Target, 5-carboxymethyl-2-hydroxymuconate Delta-isomerase from Legionella: MPLIILEYSNNIYPTPDIKAFFAKIHQLLEKELPTQLSSCKSRCVVHDSFYIGDGSIKNAFTHLAIKIMPGRTVEKKQQVLKEVMDIMNEFFQRYEGSMNLQKSVELMDLDVHYLKDFKSA

Starting minibinder, 74 residues: GHHRLSAAEQARRLALFYRAMAEAYAIYERGYYRIKAVAAEEGLSPEELSDALDRLEDWFDEQFAYHQQRYLSQ

Co-folded model of the target and the binder:
Amino acid sequence: MPLIILEYSNNIYPTPDIKAFFAKIHQLLEKELPTQLSSCKSRCVVHDSFYIGDGSIKNAFTHLAIKIMPGRTVEKKQQVLKEVMDIMNEFFQRYEGSMNLQKSVELMDLDVHYLKDFKSA
Amino acid sequence: GHHRLSAAEQARRLALFYRAMAEAYAIYERGYYRIKAVAAEEGLSPEELSDALDRLEDWFDEQFAYHQQRYLSQ
Repeated sequence: MPLIILEYSNNIYPTPDIKAFFAKIHQLLEKELPTQLSSCKSRCVVHDSFYIGDGSIKNAFTHLAIKIMPGRTVEKKQQVLKEVMDIMNEFFQRYEGSMNLQKSVELMDLDVHYLKDFKSA
Repeated sequence: GHHRLSAAEQARRLALFYRAMAEAYAIYERGYYRIKAVAAEEGLSPEELSDALDRLEDWFDEQFAYHQQRYLSQ
């Protein structure tokens, strides 16, 4: 089950449309992993306490972490990671004129110590 | 039951788990795209398509839990 966490510094303004962002990510994962849209769960953490590099108020970050069921090849994961980064770049480019925005993405297998509540029907 | 596993035994069991999940994923991926193709060819309703994909997804989730218990429980 894809678990998706977007984190960003609260000096990114105007507030990002995170629902639109997550919708694009979910559509990509549905198509490319593949996975059902209903299996994707996304959340956002906005940080009001952060320090980046030299501490300049123009320094900002966004980081996307995606955890998926294991079993996919390295080649598949690298392909999806590149496509996810393309979405990140397109969606967050509007802030780059006013901010020194650093963007990062990681795609990882769920820990082997993972448990999910199984409810049929 | 079991005494504490050596580092080599833990690594071997982890490798077996990942191999099993790679096999499960190959089945899942083929099944996912085949269900989508059948839906397009035979005109499955949105509900029929969703139900078929839900069952495949549940099966894949169950493979994780099954192999986790089989190879990684102590």

The site is mostly loops. The binder's first helix faces target residues 30–35, 70–72 and Val112, while its second reaches Gln36, Met69 and residues 112–118. All structures and binding effects here are computed with a model, not measured. Each mutant is compared with the parent sequence, the best design up to that point.

## Mutant 1

Problem: Ala65, in the binder's second helix, rests against target Phe118. What does A65E do?

Solution: Predicted binding is unchanged. Glutamate still touches Phe118, so this spot seems to tolerate a longer, charged side chain.

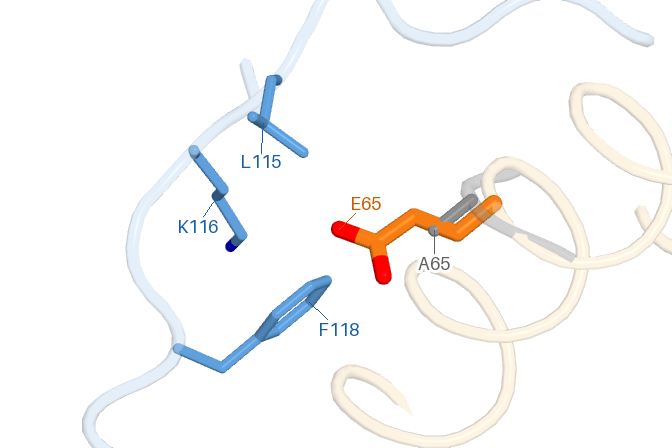
A65E near target Lys116 and Phe118, with the old side chain gray, the new one orange and target residues blue. The close-ups each come from a single predicted structure, whose polar contacts are dashed; a bond that most other predictions lack is treated as absent in the text.

## Mutant 2

Problem: Binder Leu53, in the second helix, packs against target Gln36. How does L53K fare?

Solution: The mutant is expected to bind about as well. Lysine keeps the contact, its flexible carbon chain probably standing in for leucine.

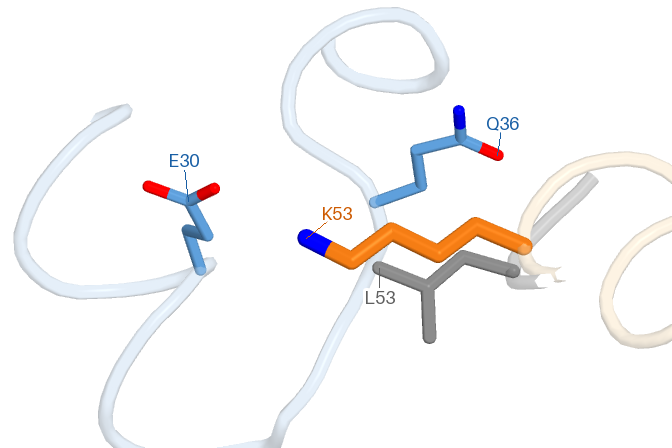
L53K with target Glu30 and Gln36.

## Mutant 3

Problem: In the second helix, binder Phe64 contacts target Met69, Pro70, Val112 and Tyr114. What follows from F64V?

Solution: Predicted binding is weaker. Valine reaches only Met69. Although hydrophobic, it is apparently too short to span this nonpolar patch.

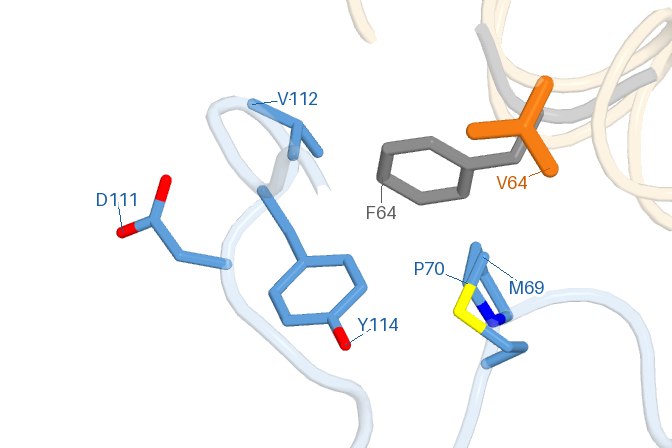
F64V with target Met69, Pro70, Val112 and Tyr114.

## Mutant 4

Problem: Binder Asp61, in the second helix, touches target Met1 and Phe118 and forms a salt bridge with Lys116. What is the effect of D61A?

Solution: Predicted binding holds steady. Alanine packs against target Lys116 and Phe118 without the bridge. Exposed charge pairs often contribute little, because water competes for both partners.

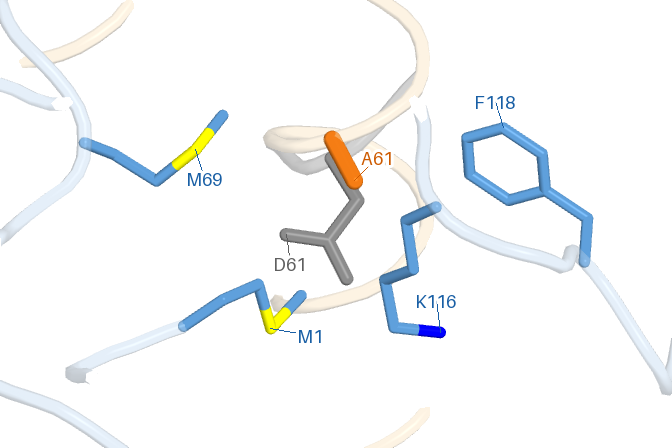
D61A with target Met1, Lys116 and Phe118.

## Mutant 5

Problem: Neighboring binder Glu62 lies against target Phe118. How does the charge reversal E62K compare?

Solution: The two are level by the score. Lysine also touches Phe118, suggesting that the sign of the charge matters little here.

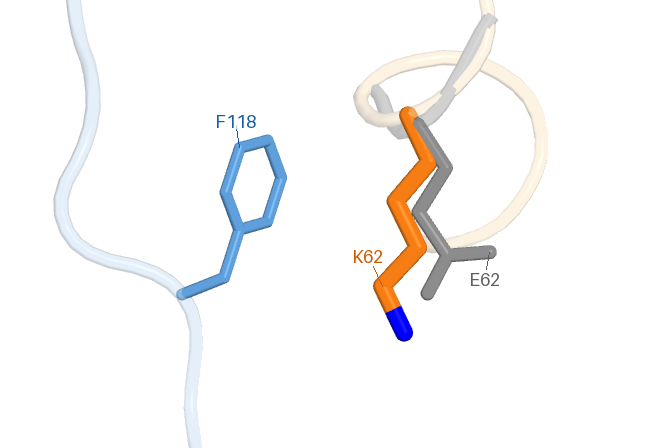
E62K beside target Phe118.

## Mutant 6

Problem: Binder Asp54, in the second helix, hydrogen-bonds to target Gln36. What does D54S do?

Solution: Predicted binding is improved, and this mutant becomes the parent sequence. Serine keeps the bond, binder Glu57 gains one to the backbone of target Gln36, and binder Asp61 now packs against target Lys116. Removing a negative charge near Glu57 may help it settle against the loop.

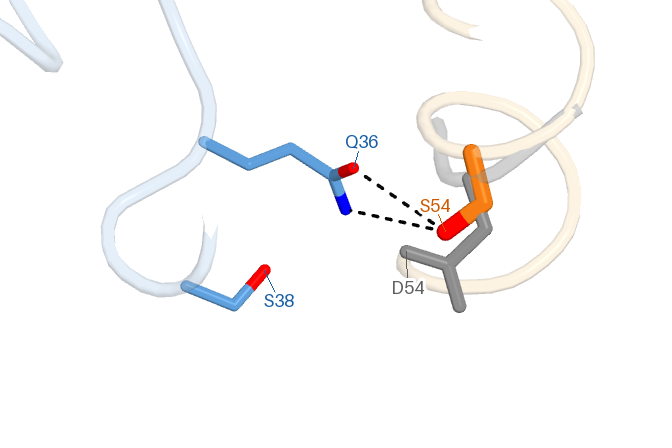
D54S with target Gln36 and Ser38.

## Mutant 7

Problem: In the first helix, binder Tyr33 packs against target Pro34 and hydrogen-bonds to the backbone of Lys31. What happens with Y33I?

Solution: No real change in affinity is predicted. Isoleucine makes no lasting contact with the target, so the tyrosine's interactions appear dispensable.

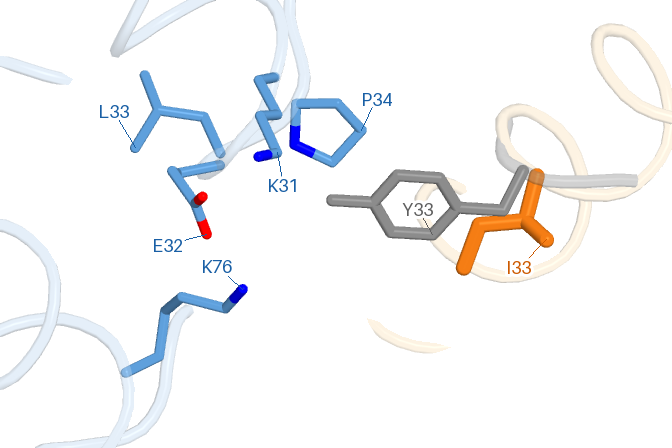
Y33I with target Lys31 and Pro34.

## Mutant 8

Problem: Binder Phe17, in the first helix, sits against target Pro70 and Val112. How does F17K fare?

Solution: Predicted binding is far weaker. Lysine touches Val112 but loses Pro70, and binder Tyr18 also loses target Val112. A charged chain is probably a poor substitute for a flat ring on this nonpolar surface.

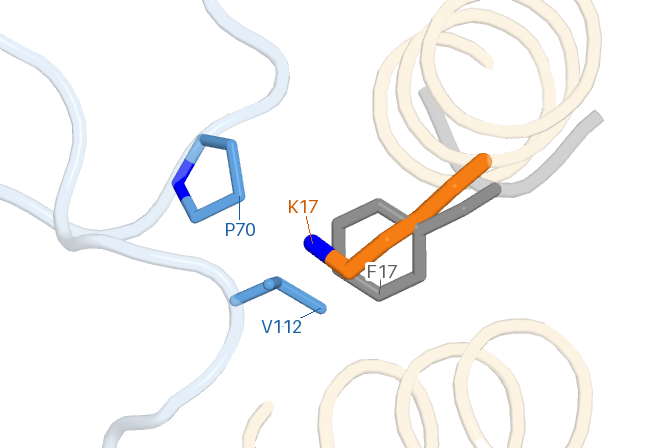
F17K with target Pro70 and Val112.

## Mutant 9

Problem: Binder Ser54 hydrogen-bonds to target Gln36. What follows from S54K?

Solution: Predicted binding is about the same, and serine stays. Lysine only grazes Gln36, so the earlier gain may owe more to removing aspartate than to serine's hydrogen bond.

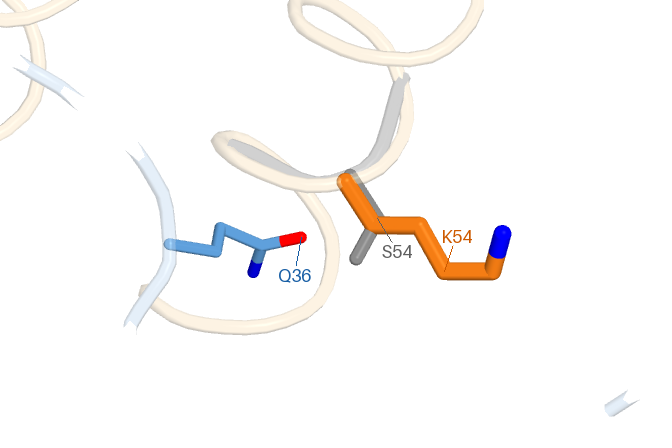
S54K beside target Gln36.

## Mutant 10

Problem: Binder Tyr32, in the first helix, packs against target Pro34 and Thr35 and hydrogen-bonds to Glu30 and the Thr35 backbone. What does Y32F do?

Solution: Expected affinity is essentially unchanged. Phenylalanine loses both bonds but keeps the packing, which suggests the ring matters more than the hydroxyl.

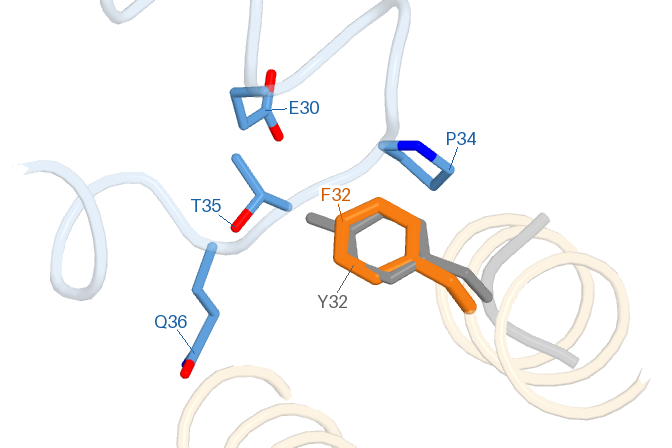
Y32F with target Glu30, Pro34 and Thr35.

## Mutant 11

Problem: Binder Lys36, in the first helix, forms a salt bridge with target Glu30. What is the effect of K36S?

Solution: The mutant roughly matches the parent sequence by the score. Serine has no steady target contact, so this bridge also seems to add little.

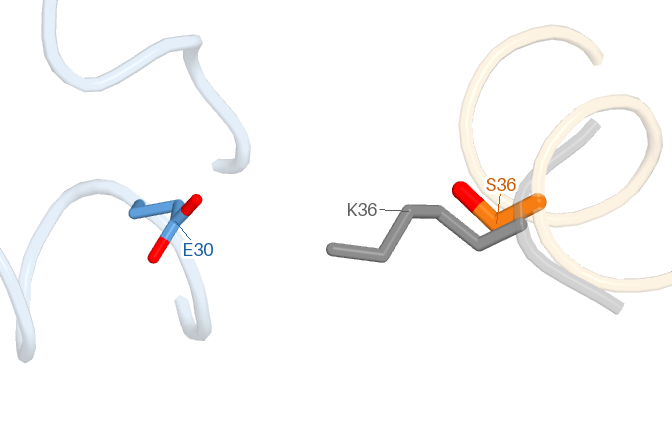
K36S with target Glu30.

## Mutant 12

Problem: Binder Tyr28, in the first helix, packs against target Pro34 and hydrogen-bonds to its backbone. How does Y28N compare?

Solution: This edit is expected to reduce affinity. Asparagine hardly reaches Pro34, and binder Tyr32 loses its hold on target Thr35. Aromatic rings pack well against proline, and a short amide probably cannot supply that surface.

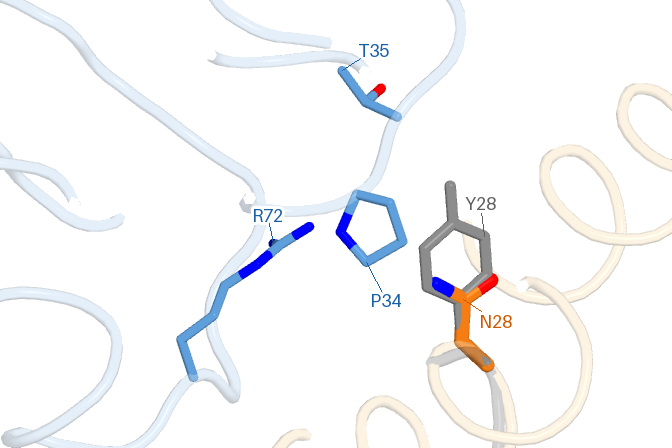
Y28N with target Pro34, Thr35 and Arg72.

## Mutant 13

Problem: Binder Phe17 covers target Pro70 and Val112. What happens with the uncharged substitution F17N?

Solution: The mutant is expected to be a much weaker binder. The model cannot place it reliably, so its contacts are unknown. Together with F17K, this points to loss of the hydrophobic ring, rather than charge alone, as the cause.

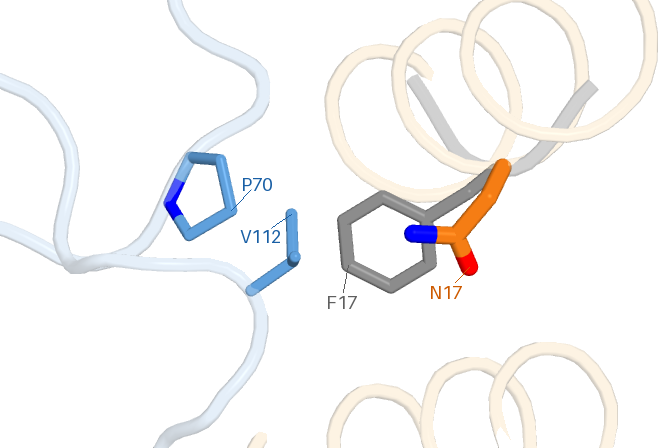
F17N, laid onto the parent sequence's pose, with target Pro70 and Val112.

## Mutant 14

Problem: Binder Leu53 packs against target Gln36. What does L53Y do?

Solution: The mutant is inferior by the score. Tyrosine still touches Gln36, and the contacts offer no clear explanation. Since lysine is tolerated, a rigid, bulky ring may simply fit less easily.

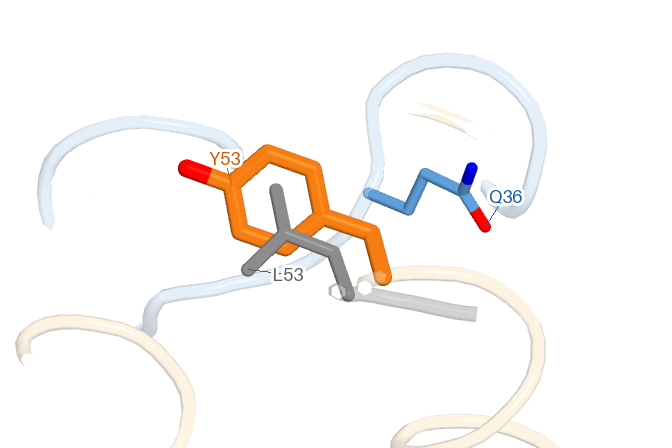
L53Y beside target Gln36.

## Mutant 15

Problem: Binder Tyr32 packs against target Pro34 and Thr35, with hydrogen bonds to Glu30 and the Thr35 backbone. How does Y32W fare?

Solution: Predicted binding is stronger, making this the new parent sequence. Tryptophan gives up those bonds but spans target Pro34, Thr35 and Gln36, and binder Glu57 adds contacts with the last two. Salt bridges to target Glu30 and Lys76 disappear, as does binder Ser54's hydrogen bond. Because phenylalanine makes no difference, the larger ring's wider coverage is the likely benefit.

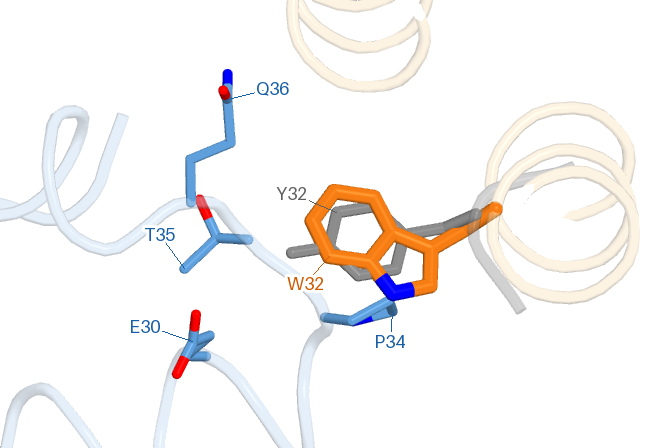
Y32W with target Glu30, Pro34, Thr35 and Gln36.

## Mutant 16

Problem: Binder Asp61 now touches target Met69, Lys116 and Phe118, retaining its salt bridge to Lys116. What follows from D61E?

Solution: Predicted binding is unchanged, so aspartate stays. Glutamate keeps the bridge and packs against target Met1 and Met69. As with alanine, the position appears permissive.

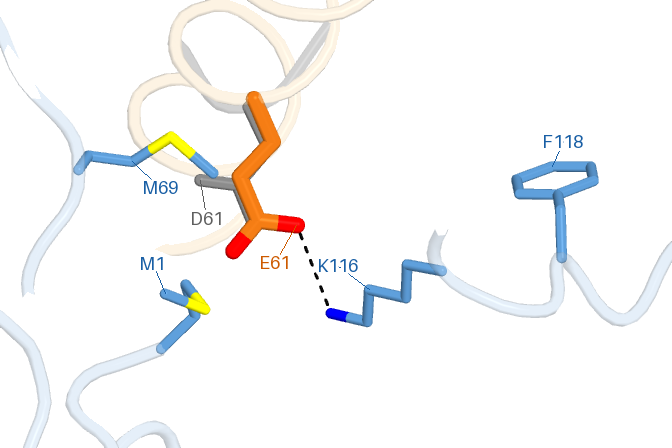
D61E with target Met1, Met69, Lys116 and Phe118.

## The resulting design

The best design carries D54S/Y32W. Its modelled interface is confident, and it is predicted to bind far more strongly than the starting design.

Final sequence: GHHRLSAAEQARRLALFYRAMAEAYAIYERGWYRIKAVAAEEGLSPEELSDALSRLEDWFDEQFAYHQQRYLSQ

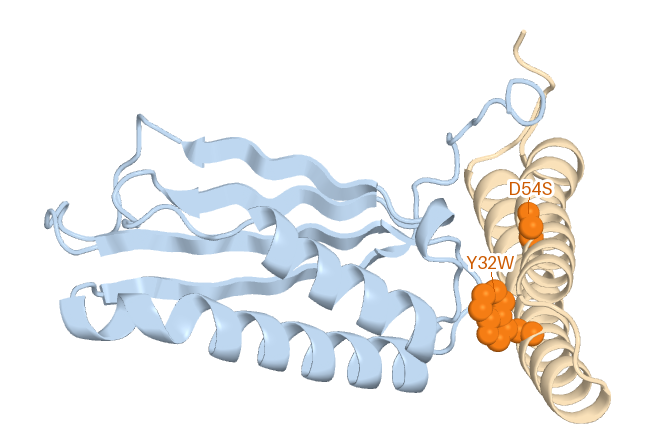
The final complex, with the target pale blue, the binder pale orange and the side chains that differ from the start as orange spheres.

## What this target wants

The predictions favor large hydrophobic rings on two patches. On the target surface formed by Met69, Pro70, Val112 and Tyr114, keep binder Phe17 and Phe64, with Phe17 the most sensitive position tested. Along target Pro34 to Gln36, they favor binder Tyr28 and the broad ring of Trp32. Nearby, serine or lysine is preferred to aspartate at binder position 54.

Binder Tyr25, Glu57 and Gln68 hydrogen-bond to the target backbone, but their importance is untested. Binder positions 33, 36, 61, 62 and 65 tolerate the edits tried, and the salt bridges tested appear optional. The predictions argue against lysine or asparagine at binder position 17, shrinking the aromatics at 28 or 64, and tyrosine at 53.